# Changes to a helical minibinder against a Pseudofrankia DUF4178 protein

The starting design is a 77-residue minibinder with four helices, modelled against the N-terminal helical stretch of a DUF4178 domain-containing protein from unclassified Pseudofrankia. All structures and binding effects here come from computation, not experiment.

Target sequence, possibly a single domain: MVRLMGMSGLFGWFRRRRERGDAAAAAHLYFVRGRVAATPGAALVHVLQVYQYAARGTKAIVRDDASGYAFDAWFWWARVGPGQAVAVHAGAGWGPHTQRDNVLYVGQENGASGVLEILPAGIVARAARHAGRHL

Starting design: SLAEEIAATFSDEELDLLYEEVTDILADRPGAVAELRRDVAAELGDPEAARARVERMLRDIALVSEAVLQIHRERHS

Co-folded model of the target and the binder:
């Protein structure tokens, strides 16, 4: 009993520490969003599921950060993982331009990967926790 | 037991917070104790009061650590 009554101050410090880390993660994500918005042809996508890691790329389902719309995606010359947010330059474009509906093509077969930055899944999760507390 | 008292007192969200923070402090990952000292010093402003508070917090963490780890194992076994 007495030891548990003394823990309220400790929980206060723990909550504040977690909140600061979550806020820092949210600020990082916000900064990346701004950089993507200022970069022509760039987008930020969230990796929902990876269903193939191949020698020449990664096949995944992603969600566009700005629109919330989900696509199948192919990442040339790059590995991405579930829970990550990835800033991309969609070199080949979106959807039918690449001859497949609802497919995002990132990078080029004979060029760069198209990945500009990867936010680790942990950072994304902390940013989401922060957003949930501040709605 | 202490584990039973803790499990009965705190919500699932609070138990998750407790586990996360206790394990960070116990393992000093990555510099968690140094961060704690900085946070307490910044809040209190008085270095001696800050040191005393931190030492009490670390002692409290040590006292509950085994129970907290046990609760986590039981919830995820």

The binder's I6, F10, L17, L18, M57 and I61 cover a hydrophobic strip formed by target L4, M7, L10, F11, W13 and F14. Beside it, the binder's E14, E20, E21, D24, E35, D39 and E43 form salt bridges with target R15, R16, R17, R18 and R20. Each candidate changes the incumbent, the best design so far, and is compared with it.

## I6N/E21P

I6N/E21P is predicted to be neutral, so the starting design stays. In binder helix 1, N6 touches target L4 as the isoleucine did. In helix 2, P21 keeps the contact with target F14 but gives up the salt bridge to R17. New bridges from binder E13 and D16 to target R15 and R18 may compensate.

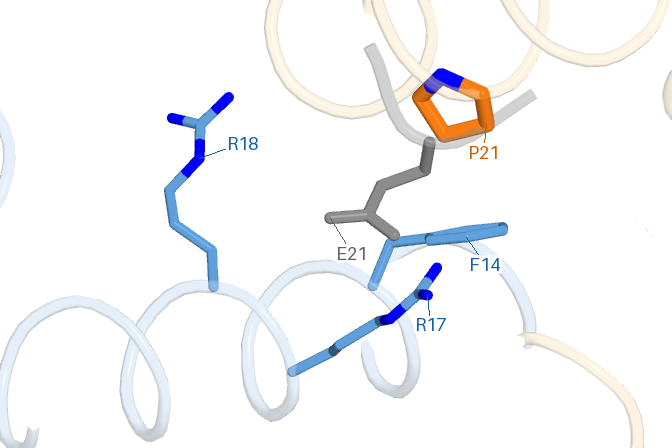
E21P near target F14, R17 and R18, with the old side chain gray, the new one orange and target residues blue. In every panel, a dashed line is a polar contact in that particular model; a bond that most other predictions lack is treated as absent in the text.

## D39K/M57R

For D39K/M57R the predicted effect is negative, and the pair is dropped. No reliable pose emerges. In the incumbent, helix 3's D39 lies against target W13 and pairs with R20, while helix 4's M57 covers target L10 and W13. Lysine would face a like charge and arginine would bring charge into a hydrophobic patch, so either could be responsible.

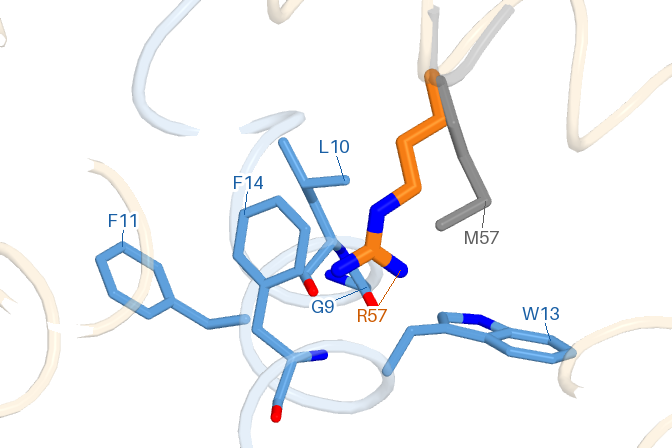
M57R laid onto the incumbent's pose, near target L10, F11, W13 and F14.

## V40A/I61D

V40A/I61D is predicted to impair binding and is set aside. Binder V40 has no consistent target contact, whereas I61 in helix 4 rests on target L10 and F14. The candidate's placement is uncertain. Burying a carboxylate against those nonpolar residues is the likelier cost, though the smaller alanine could also loosen the binder's fold.

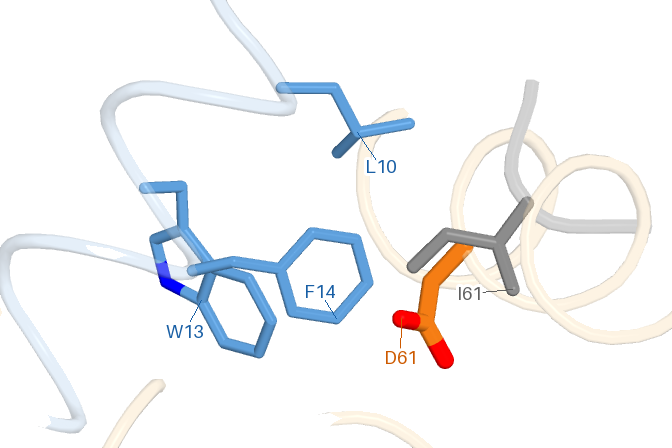
I61D beside target L10, W13 and F14.

## L63M

Predicted affinity holds about level with L63M, which is not kept. The helix 4 leucine only grazes target R3, and the longer methionine settles against it. Binder E21 meanwhile stops packing against target R17, and the extra peripheral contact brings no evident net benefit.

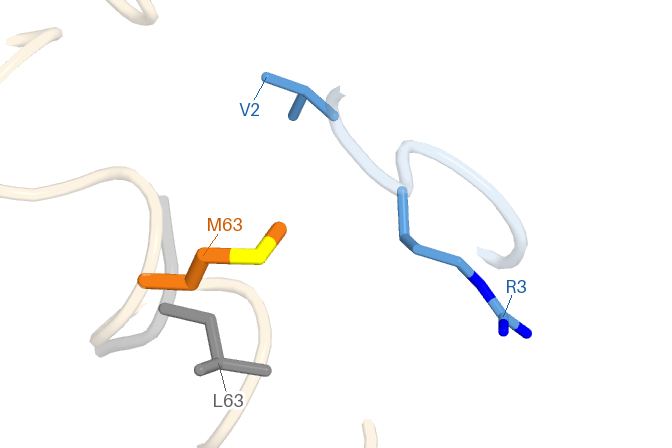
L63M beside target V2 and R3.

## D12E/R75K

D12E/R75K is predicted to improve binding and becomes the incumbent. Both changes preserve charge, and neither position, in helices 2 and 4 respectively, contacts the target consistently before or after. Binder E13 gains a salt bridge to target R15, and D16 a backbone hydrogen bond with target R18, while binder L18 loses packing on target M7 and F14. Any benefit seems indirect and cannot be assigned to one change.

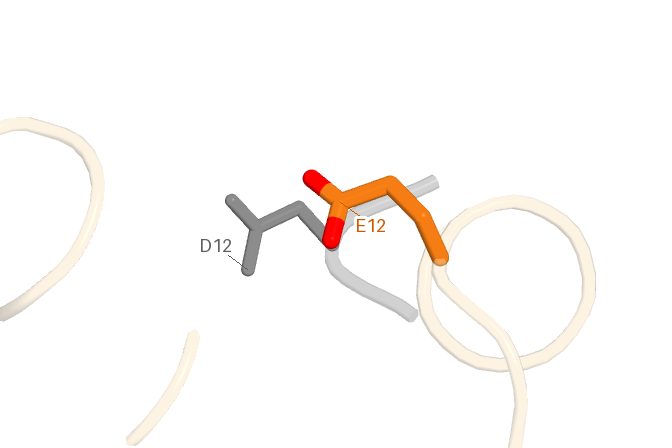
D12E, with no target residue close enough to be drawn.

## Q70E

Q70E leaves predicted affinity essentially unchanged, and the incumbent stands. This helix 4 position makes no lasting target contact as glutamine or glutamate. The added negative charge apparently needs a partner within reach to be useful.

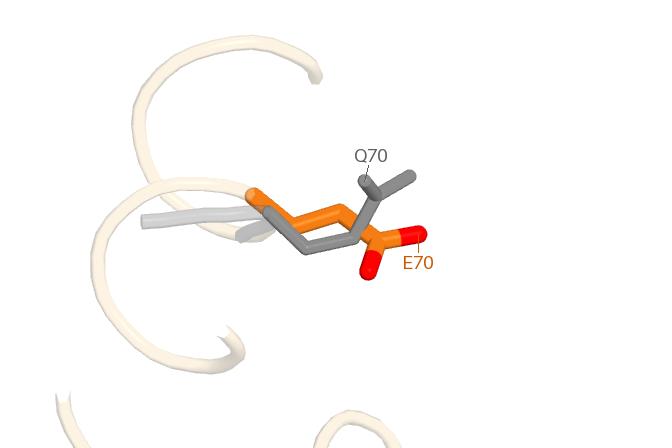
Q70E, with no target residue near enough to appear.

## D16Q/E20R

With D16Q/E20R, predicted affinity falls sharply, and the candidate is discarded. Both positions lie in helix 2, where D16 has the backbone hydrogen bond with target R18 and E20 bridges target R18 and R129. The candidate has no dependable pose. Removing two acids and pointing an arginine into this basic cluster plausibly turns attraction into repulsion.

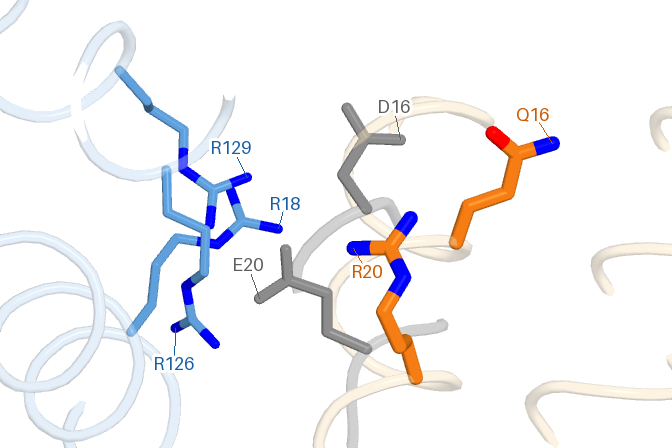
E20R and D16Q laid onto the incumbent's pose, near target R18, R126 and R129.

## E43W/I61P

E43W/I61P is predicted to be strongly deleterious and goes no further. In the incumbent, helix 3's E43 touches target W13 and pairs with R16, and binder I61 covers target F14. The candidate cannot be placed with confidence. Tryptophan removes the charge pairing, and proline may disrupt helix 4, but their effects are not separable here.

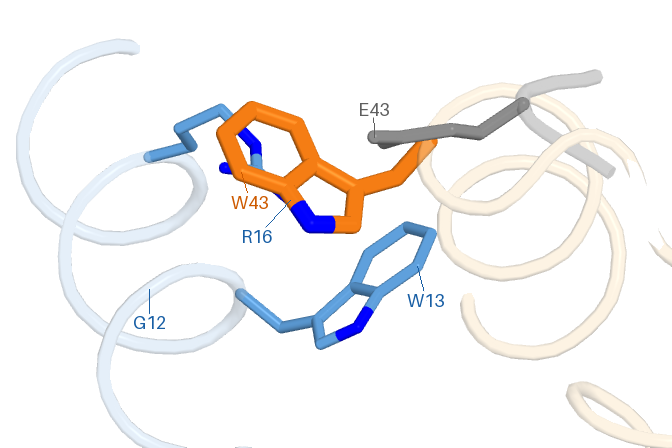
E43W laid onto the incumbent's pose, near target G12, W13 and R16.

## E13K

The predicted effect of E13K is negative, so the glutamate stays. It forms a salt bridge from helix 2 to target R15, whereas lysine finds no steady partner. Binder L18 and L36 gain packing on target F14 and W13, apparently too little to offset the charge reversal beside an arginine.

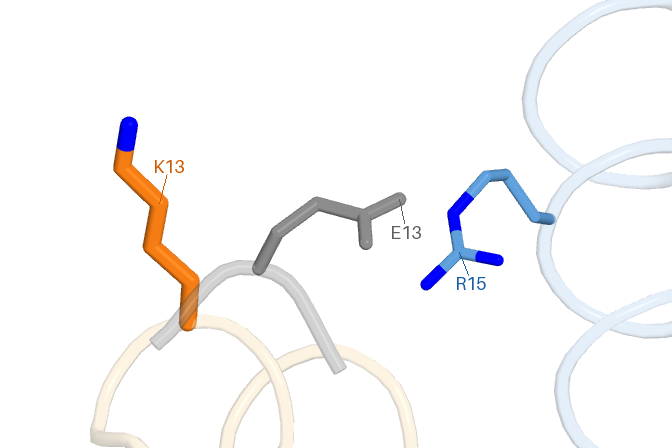
E13K beside target R15.

## E20W/A32D

E20W/A32D is predicted to impair binding severely and is rejected. No trustworthy pose remains. Tryptophan cannot reproduce binder E20's salt bridges to target R18 and R129, while A32 in helix 3 only brushes target R17. A second large loss involving position 20 suggests that its acid matters, although both came with another change.

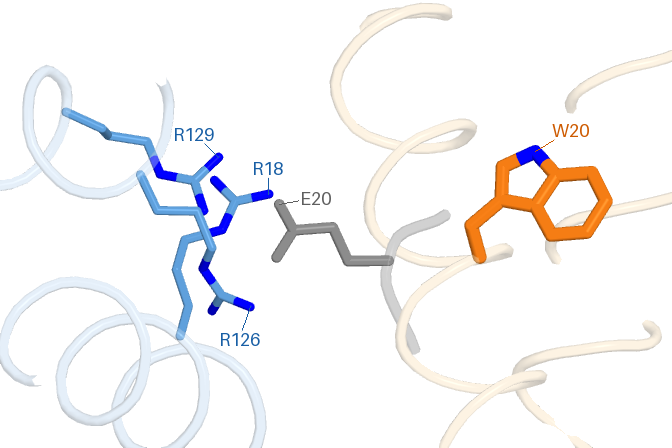
E20W laid onto the incumbent's pose, near target R18, R126 and R129.

## E13K/E35R

Predicted affinity falls with E13K/E35R, and neither change is retained. Binder K13 again lacks the bridge to target R15. In helix 3, E35 pairs with target R17, which the replacement arginine scarcely reaches. Both reversals look unsuited to a basic surface, but E13K is unfavorable alone, leaving the share of E35R uncertain.

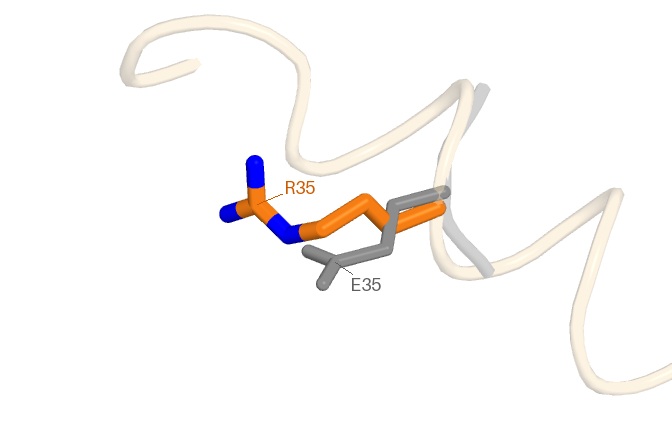
E35R with the old binder laid onto the new pose, and no target residue close enough to be drawn.

## D16S

D16S is predicted to be deleterious, leaving the incumbent in place. Serine makes no stable target contact, and the backbone hydrogen bond with target R18 disappears. The binder shifts, bringing its I6 from target L4 to F11 and breaking its E13 bridge to target R15. The aspartate may help position helix 2 along the arginines.

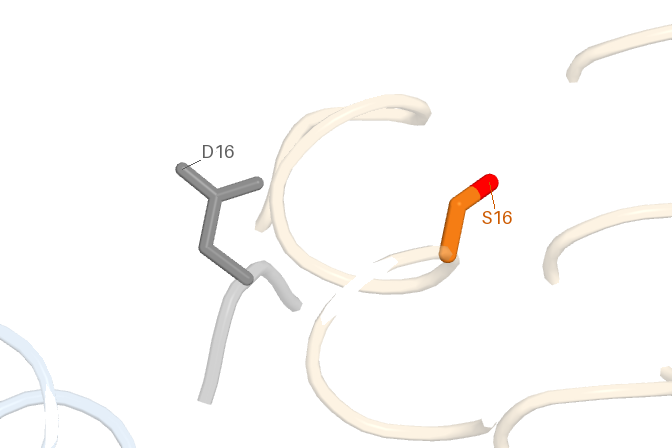
D16S with the old binder laid onto the new pose, and no target residue near enough to appear.

## L17E/R38E

L17E/R38E is predicted to make little difference and is not adopted. In helix 2, L17 lies against target F11, F14, R15 and R18. Glutamate keeps contact with target F14 and R18 and forms bridges to R18 and R129 as the pose shifts. Binder position 38 stays out of regular contact. Position 17 borders both nonpolar and basic surfaces, so charge pairing may replace the lost packing.

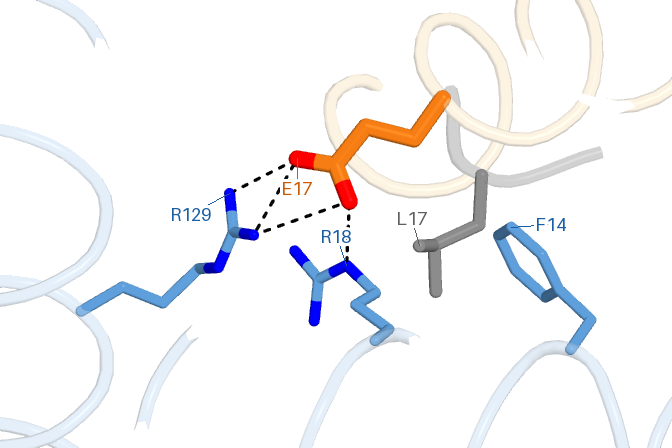
L17E with the old binder laid onto the new pose, near target F14, R18 and R129.

## R53K/S77Q

For R53K/S77Q the predicted effect is positive, making it the new incumbent. Helix 4's R53 only skims target W13, and neither K53 nor the terminal position 77 holds a target contact. Elsewhere, binder L18 and I25 gain packing on target F14, binder R29 moves away from the like-charged target R17, and binder D16 loses its hydrogen bond. These adjustments may help, but the contacts do not show how either change causes them.

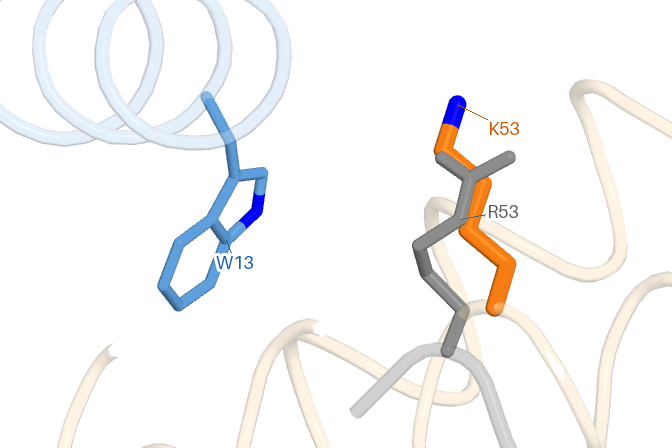
R53K near target W13.

## I6Y/E35F

Predicted affinity drops steeply with I6Y/E35F, which is discarded. The candidate has no convincing pose. In the incumbent, I6 touches target L4, and E35 packs against target W13 and R17 while bridging R17 and R20. Phenylalanine forfeits those bridges, and tyrosine may crowd helix 1; either could contribute.

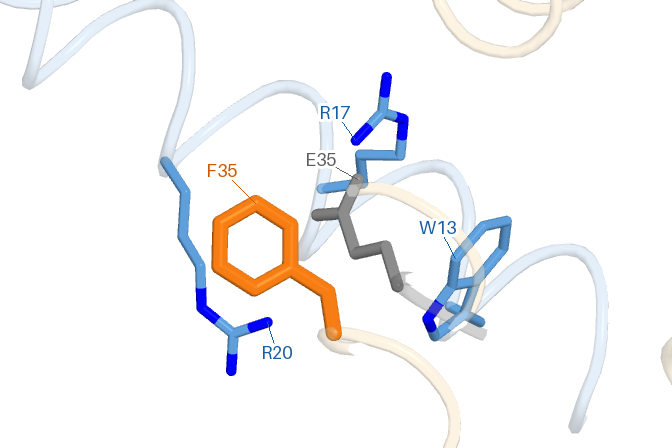
E35F beside target W13, R17 and R20.

## E21D

E21D is predicted to be beneficial and is carried forward. The glutamate lies against target F14, R17 and R18 and pairs with R17. The shorter aspartate keeps the F14 contact and pairs with R18 instead. Binder E20 gains a bridge to target R126, though it also approaches the acidic target D22, and binder L2 reaches target M7. With charge unchanged, the gain probably reflects a better geometric fit.

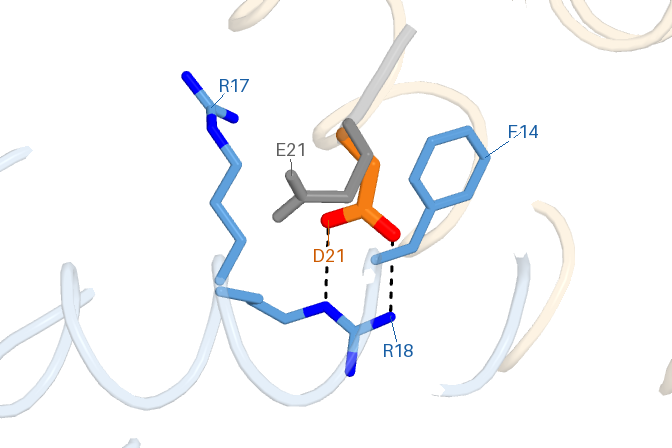
E21D beside target F14, R17 and R18.

## D21I

The predicted effect of D21I is strongly negative, so aspartate remains. Isoleucine packs against target F14 and R17 but cannot form the bridge to R18. The pose shifts, and binder L18 loses target F14. Lost charge may be only part of the reason, since proline was tolerated here alongside I6N in the starting design; the branched side chain may also fit poorly.

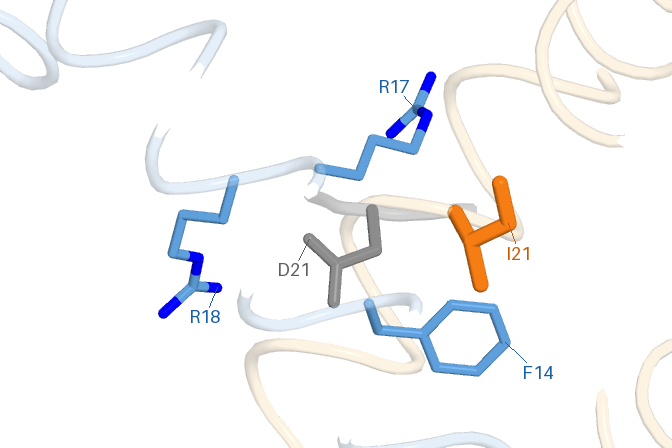
D21I beside target F14, R17 and R18.

## I25Y/E35D

I25Y/E35D is predicted to be neutral, and the incumbent is retained. In helix 2, tyrosine extends the isoleucine's contact with target F14 to include W13. Binder D35 keeps the salt bridge to target R17 but loses the one to R20. Broader aromatic packing may balance the acid's shorter reach.

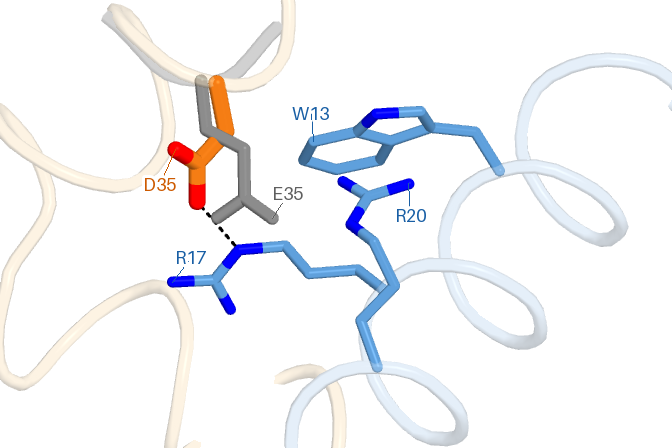
E35D beside target W13, R17 and R20.

## What the predictions favor for this target

The best design carries D12E/E21D/R53K/R75K/S77Q. It has a confidently modelled interface and is predicted to bind far better than the starting design.

Final sequence: SLAEEIAATFSEEELDLLYEDVTDILADRPGAVAELRRDVAAELGDPEAARAKVERMLRDIALVSEAVLQIHREKHQ

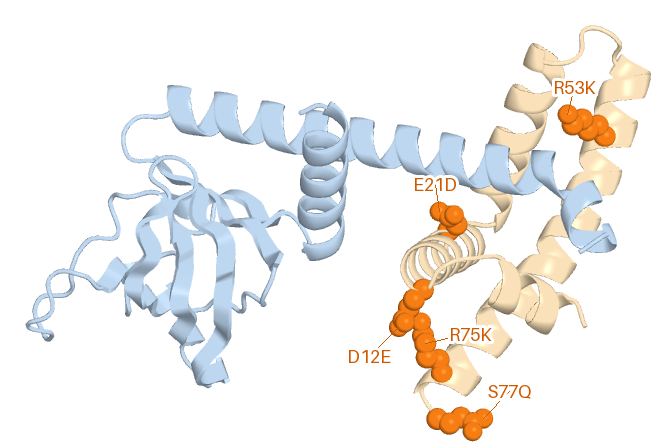
The final complex, with the target pale blue, the binder pale orange and side chains that differ from the start as orange spheres.

The predictions favor continuous nonpolar cover over the target's hydrophobic strip. Binder L2, I6 and T9 meet target L4, and binder F10, L18 and I25 cover target F11 and F14. Binder L36 and M57 lie against target W13, while binder I61 and V64 cover target L10 and F14.

Along the edge, they favor acids placed to meet arginines. Binder E20 pairs with target R126 and R129, binder D21 with target R18, and binder D24 with target R17 and R126. Binder E35 reaches target R17 and R20, and binder D39 pairs with target R20 while hydrogen bonding to W13. Length matters too: at binder position 21, aspartate is preferred to glutamate, and strongly to isoleucine. Single changes also support keeping binder E13 and D16, although neither holds a steady contact in the final model.

The changes to avoid are basic or bulky hydrophobic replacements for the edge acids, and charge or proline at binder positions 57 and 61, though much of this evidence comes from paired changes. Binder positions 17, 25, 63 and 70 appear more tolerant. Conservative changes outside the interface can raise predicted affinity, but the contacts offer no clear rule for choosing them.